# Design review: a minibinder against an Actinomycetota cupin

The target is a cupin from Actinomycetota, and its sequence may represent a single domain of the protein. The site combines loops, a few strand residues and a helical stretch, with both hydrophobic and polar side chains.

Target sequence: MSNAQLDPRHLGLAISHLNETSSPWVSIPGGELRLVHVDIAAGIWVIANRFEPGMAAQRHLHTGPVFAWTTAGCWMYSEYGVRYEAGSFVHEPAGSLHTLVVPADNTETTEVFFVMNGANLNLDDDDNIVSITDAGSIASAYRMLCEMQGKTAPSFNGA

The starting design is a helical minibinder of 75 residues: MTESEKRTMKALEKLKKAYGLTDDEFEELVDLVDAYREEAAKKGGEYVVQELVKFIRDRAKDERLLKLAEVAKMF

Here is the predicted structure of the unmutated complex.
Amino acid sequence: MSNAQLDPRHLGLAISHLNETSSPWVSIPGGELRLVHVDIAAGIWVIANRFEPGMAAQRHLHTGPVFAWTTAGCWMYSEYGVRYEAGSFVHEPAGSLHTLVVPADNTETTEVFFVMNGANLNLDDDDNIVSITDAGSIASAYRMLCEMQGKTAPSFNGA
Amino acid sequence: MTESEKRTMKALEKLKKAYGLTDDEFEELVDLVDAYREEAAKKGGEYVVQELVKFIRDRAKDERLLKLAEVAKMF
Repeated sequence: MSNAQLDPRHLGLAISHLNETSSPWVSIPGGELRLVHVDIAAGIWVIANRFEPGMAAQRHLHTGPVFAWTTAGCWMYSEYGVRYEAGSFVHEPAGSLHTLVVPADNTETTEVFFVMNGANLNLDDDDNIVSITDAGSIASAYRMLCEMQGKTAPSFNGA
Repeated sequence: MTESEKRTMKALEKLKKAYGLTDDEFEELVDLVDAYREEAAKKGGEYVVQELVKFIRDRAKDERLLKLAEVAKMF
């Protein structure tokens, strides 16, 4: 008997819940990652990141809006002069183009939750698209990272 | 060791533990990160995660490091 079968009468109304046991932190260069929600059909993916001081992410363009909530540390976009600290809430409109950086003088790990809509178009120095990150690709990458680190990725049942 | 170098080593030891790297695999990882940092410093550049990931992907001989770099390019 399948435990994965969804009740079709609840057309996406079911509440989902993940905690650190069911969606564990995985280690990556520059920090850690959790994938806490995926809805591939809607193009929604929600991640939590821990960033080490002094790291920078690749320059990218967001195809949809992004919402970010900072719970620890400090980070900024290199293109702007604003530092985002614990308690900061950031709205990034669709079409936003920027580079995330973490000050090297931070005394703690920076932790941010991101609600992503659509895709990140990752860019080279000439603004060519060199990779795309979206709900599907992040779910696949997170599952592989969990397997590589001896952890169990959750089942993402949203469609 | 500078504060930055200490933080880097802590991060690499965390990766060693997380991926179950052997001492030989870890030595290669440390060597590649040191080489990347030396190259980045000559250009006055910051520690850019995706540049490091690409550096590893282009140069690593160990299959586990190559797989790590391939998966990590999504971030």

All structures and effects on binding described here are inferred by computation, not measured. Each round changes the best design so far and is compared with it. Target residues are labelled as such, and all others belong to the binder.

## Round 1: Lys14Glu/Lys73Phe

Lys14Glu/Lys73Phe ranks far lower than the starting design. Lys14, in helix 1, forms a salt bridge with target Glu32, while Lys73, in helix 4, only grazes target Ser131. The variant cannot be placed reliably on the target. Repulsion between the glutamates is a plausible cause, though neither change is tested alone.

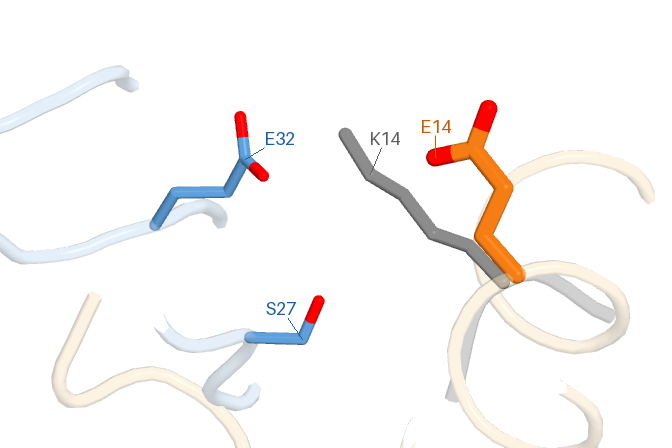
Lys14Glu overlaid on the earlier pose near target Ser27 and Glu32, with the old side chain gray, the new one orange and target residues blue. Throughout, dashed lines are the polar contacts of just the one model drawn; a bond that most other predictions lack is treated as absent in the text.

## Round 2: Arg7His/Tyr47Arg

Arg7His/Tyr47Arg also ranks far lower, so the starting design stays. Arg7, in helix 1, rests on target Pro53 and hydrogen-bonds to the backbone of target Ala104. The loop residue Tyr47 lies against target Met55 and pairs its backbone with target Ala56. No dependable pose emerges, perhaps because a charged arginine is a poor partner for methionine.

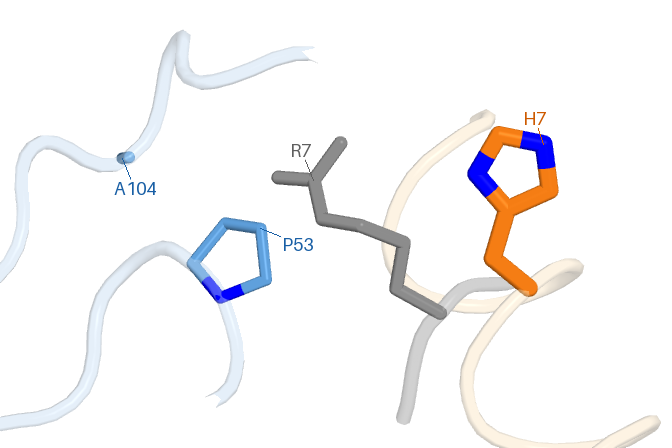
Arg7His overlaid on the earlier pose, with target Pro53 and Ala104.

## Round 3: Ala11Ser/Lys14Arg

Ala11Ser/Lys14Arg ranks higher, and both helix 1 changes carry forward. Ala11 has no stable contact, whereas Ser11 hydrogen-bonds to target Glu52. Arg14 moves the salt bridge from target Glu32 to Glu52 and hydrogen-bonds to target Ser27 and the backbone of target Ile28 and Gly31. Arginine's branched tip donates hydrogen bonds across a wider span than lysine's, which probably suits this loop, although the serine may share the credit.

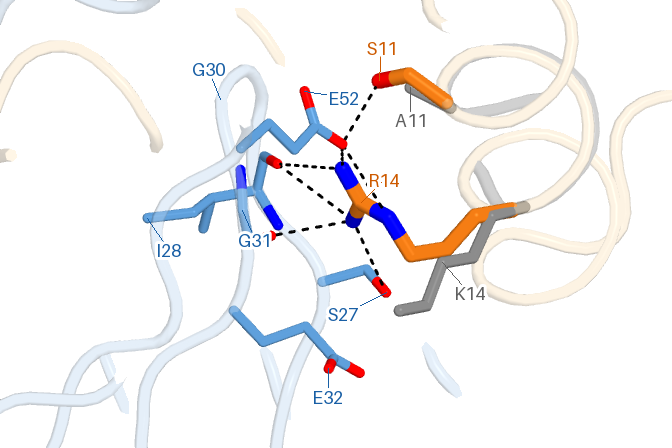
Lys14Arg and Ala11Ser with target Ser27, Ile28, Gly31, Glu32 and Glu52.

## Round 4: Arg14Lys/Gln50Glu

With Arg14Lys/Gln50Glu, the design ranks far lower. The changes affect the Arg14 network and the helix 3 contact between Gln50 and target Gln58, and the binder's position becomes uncertain. Lysine supports a pose in the starting design, so losing arginine may not be the whole explanation; the new negative charge could matter too.

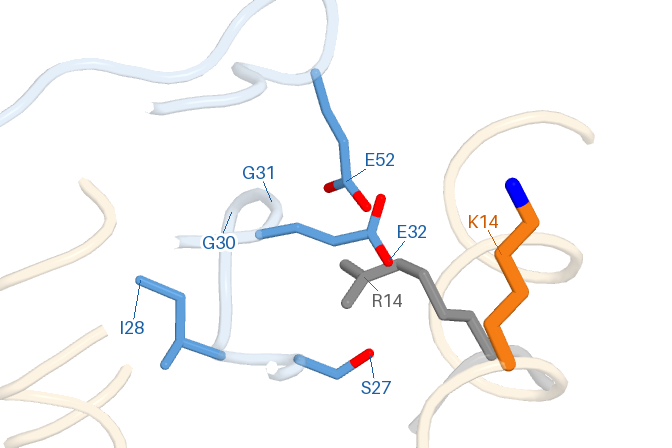
Arg14Lys overlaid on the earlier pose, with target Ser27, Ile28, Gly31 and Glu52.

## Round 5: Glu46Arg/Phe75Leu

Glu46Arg/Phe75Leu ranks higher and becomes the best design so far. In the binder's loop, Glu46 touches target Gly54, whereas Arg46 lies against target Ala56 and Val101. At the C-terminus, Leu75 keeps the phenylalanine's contacts with target Ile28, Leu33, Ala141 and Leu145, loses target Ile138, and takes over Met74's backbone hydrogen bond to target Thr133. Gln50 also gains a hydrogen bond to the backbone of target Gln58. Better seating of either region could explain the gain.

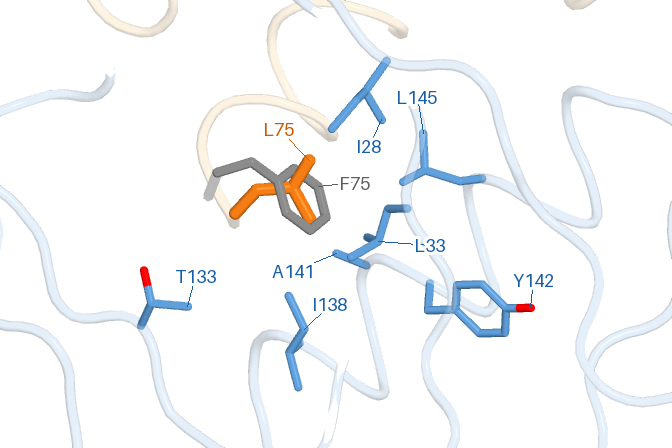
Phe75Leu with target Ile28, Leu33, Thr133, Ile138, Ala141 and Leu145.

## Round 6: Leu15Phe/Lys67Phe

Leu15Phe/Lys67Phe ranks much lower. Position 15, in helix 1, still meets target Ser27 and Ile28, and position 67, in helix 4, still meets target Met148. However, Leu68 shifts from target Pro29 to Met148, and Val71 loses that methionine. The bulky rings may disturb how helix 4 sits.

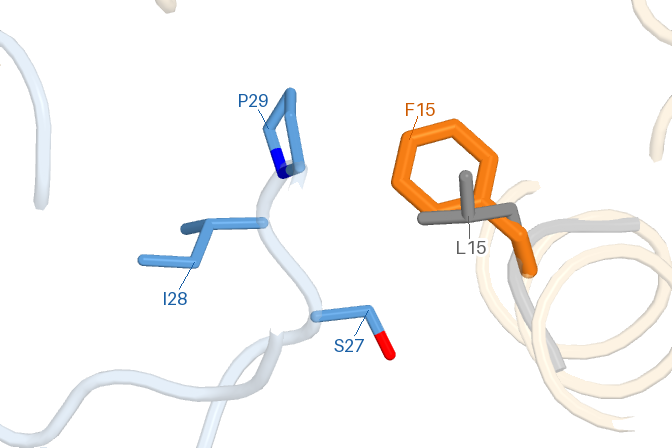
Leu15Phe beside target Ser27, Ile28 and Pro29.

## Round 7: Ala18Pro/Tyr47Gln

The Ala18Pro/Tyr47Gln variant ranks far lower, with no trustworthy model of the complex. Ala18 touches target Gln149 from helix 1, which proline would be expected to distort. Glutamine also offers target Met55 less nonpolar surface than Tyr47 does, so either change could be responsible.

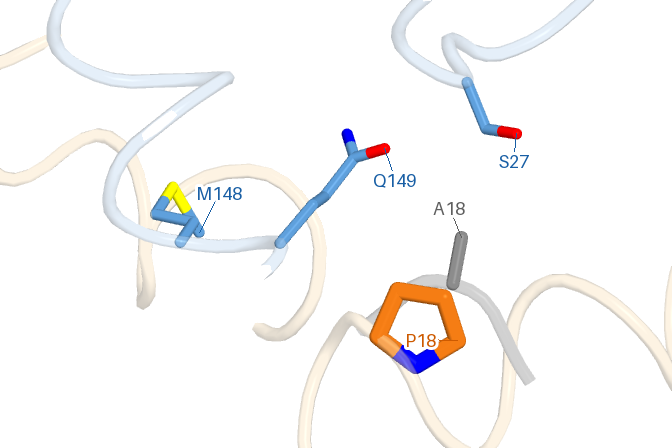
Ala18Pro overlaid on the earlier pose, with target Ser27, Met148 and Gln149.

## Round 8: Arg14Trp/Val49Trp

Arg14Trp/Val49Trp ranks far lower and leaves the binding mode unresolved. Tryptophan cannot reproduce Arg14's salt bridge with target Glu52. Val49, in helix 3, fits against target Pro29 and Met55 while its backbone bonds to target Ala56, and a large ring probably crowds that close approach.

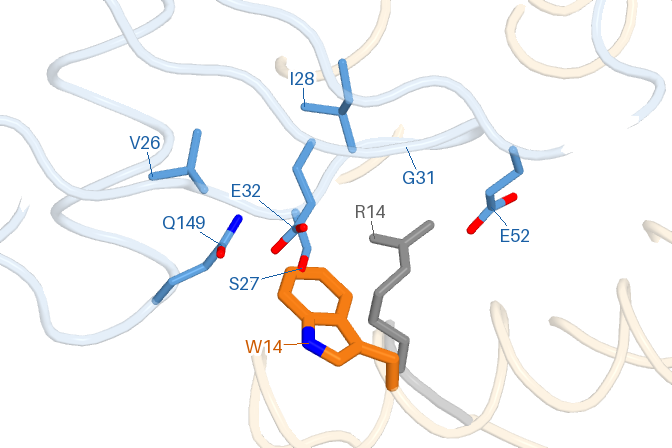
Arg14Trp overlaid on the earlier pose, with target Ser27, Ile28, Glu32 and Glu52.

## Round 9: Val49Thr/Ala72Glu

Val49Thr/Ala72Glu ranks much lower. Thr49 adds a hydrogen bond to the backbone of target Ala56 but loses valine's contact with target Met55. In helix 4, Ala72 touches target Pro29, and Glu72 reaches target Ile28 as well. Tyr19 loses its packing against target Ser27 and Leu145. Placing polar groups, especially a carboxylate, on hydrophobic surface probably costs more than the new bond returns.

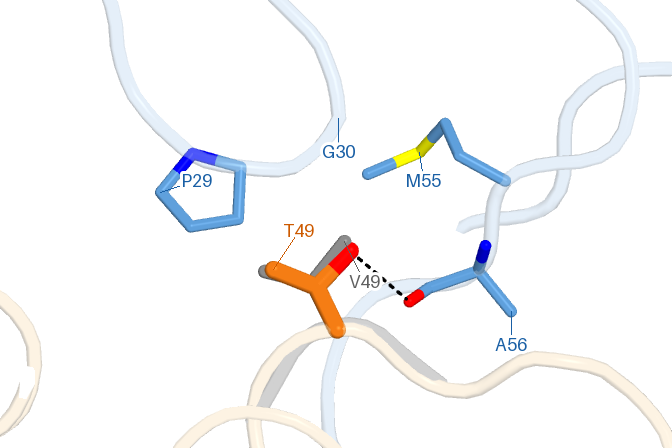
Val49Thr with target Pro29, Gly30, Met55 and Ala56.

## Round 10: Arg7Glu/Ala72Val

Arg7Glu/Ala72Val ranks about level and is not kept. Glu7 gives up arginine's contact with target Pro53, while Val72 adds target Ile28 to the existing contact with target Pro29. Both changes may be tolerated, or a loss and a gain may cancel.

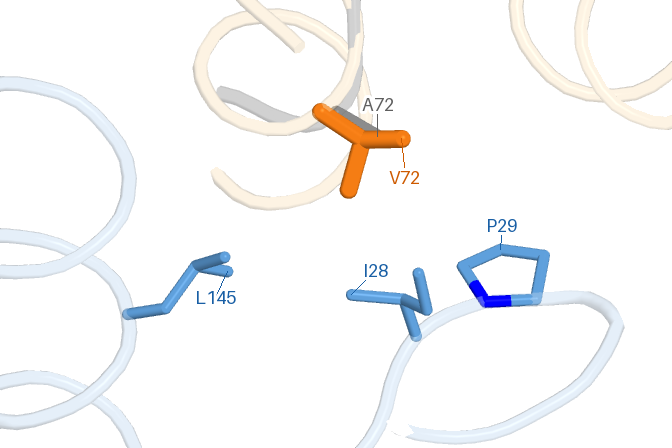
Ala72Val with target Ile28, Pro29 and Leu145.

## Round 11: Ala18Ser/Lys67Val

After Ala18Ser/Lys67Val, the design ranks far lower. Ser18 retains target Gln149 and adds a hydrogen bond to target Ser27, and Val67 stays on target Met148. The contacts do not explain the drop. One possibility is that both new residues favor helices less than those they replace.

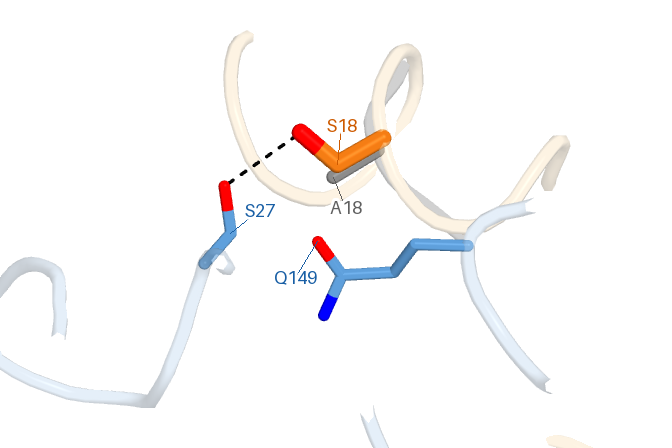
Ala18Ser with target Ser27 and Gln149.

## Round 12: Gln50Asn/Leu75Phe

Gln50Asn/Leu75Phe ranks lower. The shorter Asn50 hydrogen-bonds to target Gln58 but loses the bond to its backbone and the contact with target Ala57. Phe75 trades target Ala141 for Ile138, and the backbone bond to target Thr133 returns to Met74. This undoes several contacts gained in round 5, suggesting that glutamine's reach, leucine's fit or both are useful.

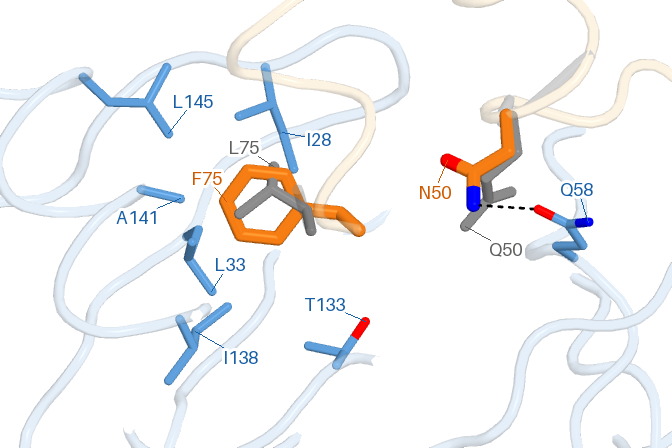
Leu75Phe and Gln50Asn with target Ile28, Leu33, Gln58, Thr133, Ile138 and Leu145.

## Round 13: Leu15Glu/Tyr47Lys

Leu15Glu/Tyr47Lys ranks far lower, and no convincing complex is modelled. Leu15 covers target Ser27 and Ile28, and Tyr47 covers target Met55. Both replacements bring charge to largely nonpolar contacts, where shedding water is likely to be costly.

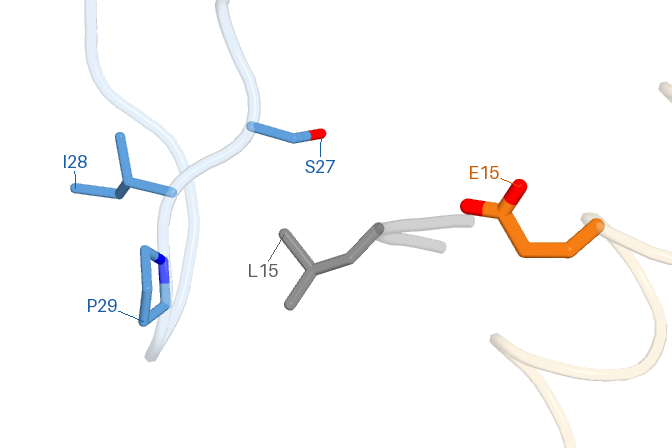
Leu15Glu overlaid on the earlier pose, with target Ser27, Ile28 and Pro29.

## Round 14: Asp34Ala/Ala72Trp

Asp34Ala/Ala72Trp ranks higher, and both changes are kept. Trp72 rests on target Pro29, as alanine does, while Val53 and Leu68 lose contact with that proline. Aromatic faces pair well with proline rings, so tryptophan may take over their role. Position 34, in helix 2, has no lasting target contact before or after, but alanine could help by stabilizing the helix.

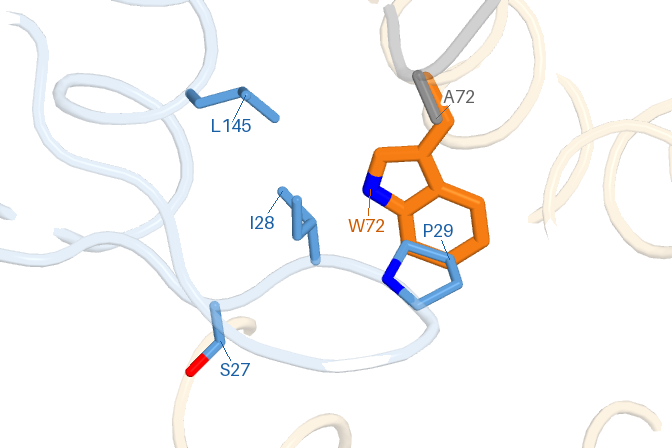
Ala72Trp with target Ser27, Ile28, Pro29 and Leu145.

## Round 15: Gly45Lys/Lys67Arg

Gly45Lys/Lys67Arg leaves the ranking essentially unchanged and is set aside. Unlike glycine, Lys45 reaches from the loop to form a salt bridge with target Asp125. Meanwhile, Arg67 only brushes target Met148, Arg7 leaves target Pro53, and Arg14 loses its hydrogen bonds to target Ser27 and Ile28. These losses may offset the new bridge.

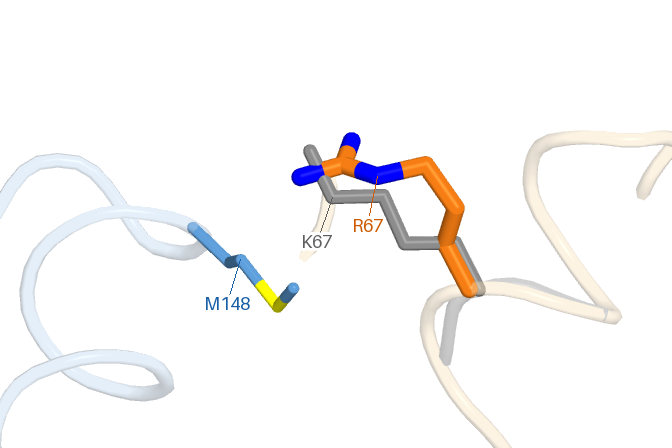
Lys67Arg beside target Met148.

## Round 16: Arg7Ala/Tyr47Leu

Arg7Ala/Tyr47Leu ranks about the same, so the best design so far stands. Ala7 no longer reaches target Pro53. Leu47 loses target Met55 but preserves the backbone bond with target Ala56. Neither original side chain appears essential, and at position 47 the backbone pairing may matter more than the ring.

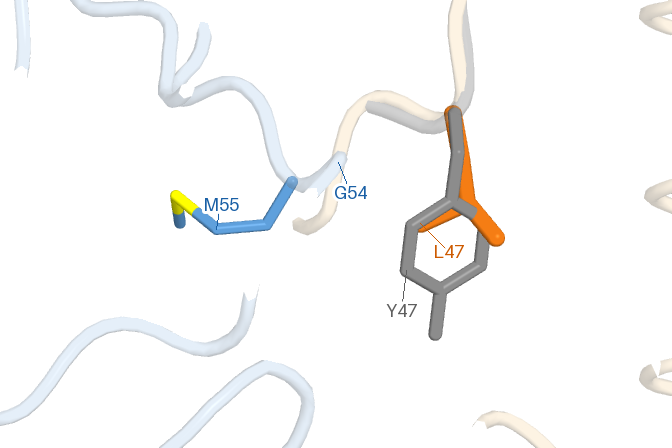
Tyr47Leu with target Gly54 and Met55.

## Round 17: Leu52Phe/Lys67Gln

Leu52Phe/Lys67Gln ranks roughly even and is not adopted. Leu52, in helix 3, only skims target Pro29, and Phe52 makes no consistent contact. Gln67 largely withdraws from target Met148. Gln50 loses target Ala57 and its bond to the backbone of target Gln58, so those contacts seem dispensable here.

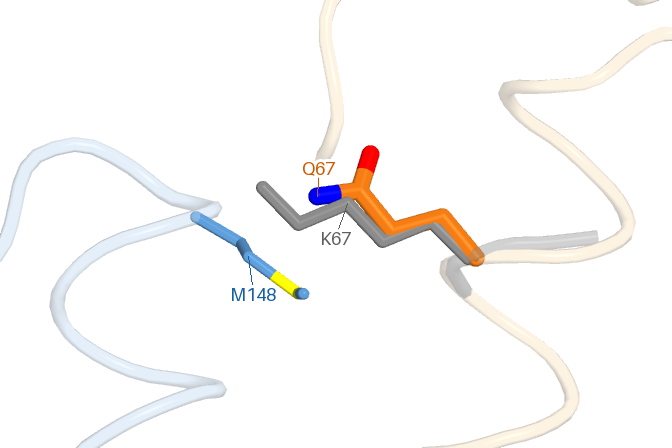
Lys67Gln beside target Met148.

## Round 18: Lys67Tyr/Leu75Met

Lys67Tyr/Leu75Met ranks on a par with the best design so far, which is retained. Tyr67 meets target Met148 as lysine does. Met75 exchanges target Ala141 for Ile138 while keeping target Ile28, Leu145 and the backbone bond to target Thr133. A flexible hydrophobic side chain seems able to stand in for leucine.

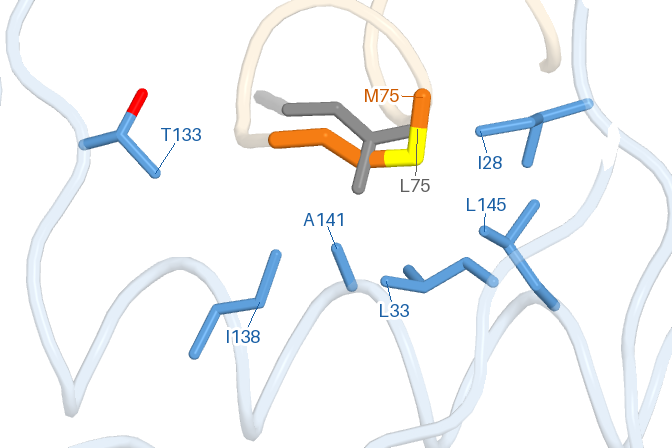
Leu75Met with target Ile28, Thr133, Ile138, Ala141 and Leu145.

## The resulting design

The best design overall comes from round 14 and carries Ala11Ser/Lys14Arg/Asp34Ala/Glu46Arg/Ala72Trp/Phe75Leu. It ranks far higher than the start, and its interface is predicted with confidence.

Final sequence: MTESEKRTMKSLERLKKAYGLTDDEFEELVDLVAAYREEAAKKGGRYVVQELVKFIRDRAKDERLLKLAEVWKML

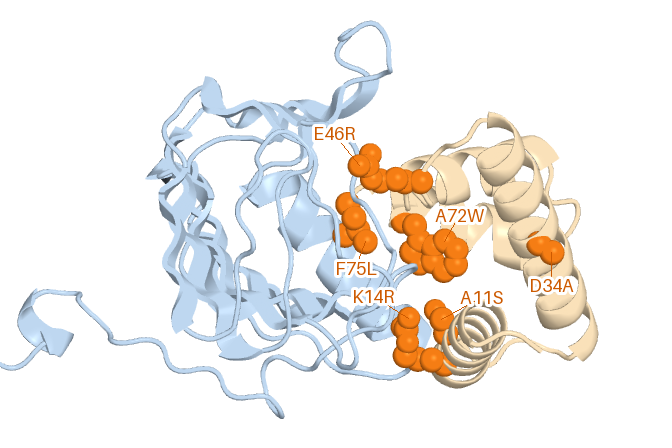
The whole final complex, with the target pale blue, the binder pale orange and side chains that differ from the start as orange spheres.

## What this target wants from a binder

Because the changes come in pairs, preferences at single positions remain inferences. On helix 1, the predictions favor Ser11 and Arg14 directed at target Glu52, with the arginine also bonding to the target loop from Ser27 to Gly31. Leu15 covers target Ile28, while Ala18 and Tyr19 meet the target helix around Gln149.

On the hydrophobic surface formed by target Ile28, Pro29 and that helix, they favor nonpolar side chains: Val71, Met74, a broad ring at 72, and leucine or methionine at 75 with its backbone bonded to target Thr133.

Along target Met55 to Gln58, the favored arrangement has Arg46, tyrosine or leucine at 47, a compact Val49 and Gln50, with the backbones of 47 and 49 paired to target Ala56. Position 7 accepts alanine or glutamate, and position 67 accepts arginine, glutamine or tyrosine, although variants with phenylalanine or valine at 67 rank far lower.

The predictions argue against replacing Arg14, putting charge at 15, 47 or 72, adding bulk at 15 or 49, and using proline or serine at 18. An extra hydrogen bond or salt bridge does not by itself ensure stronger predicted binding.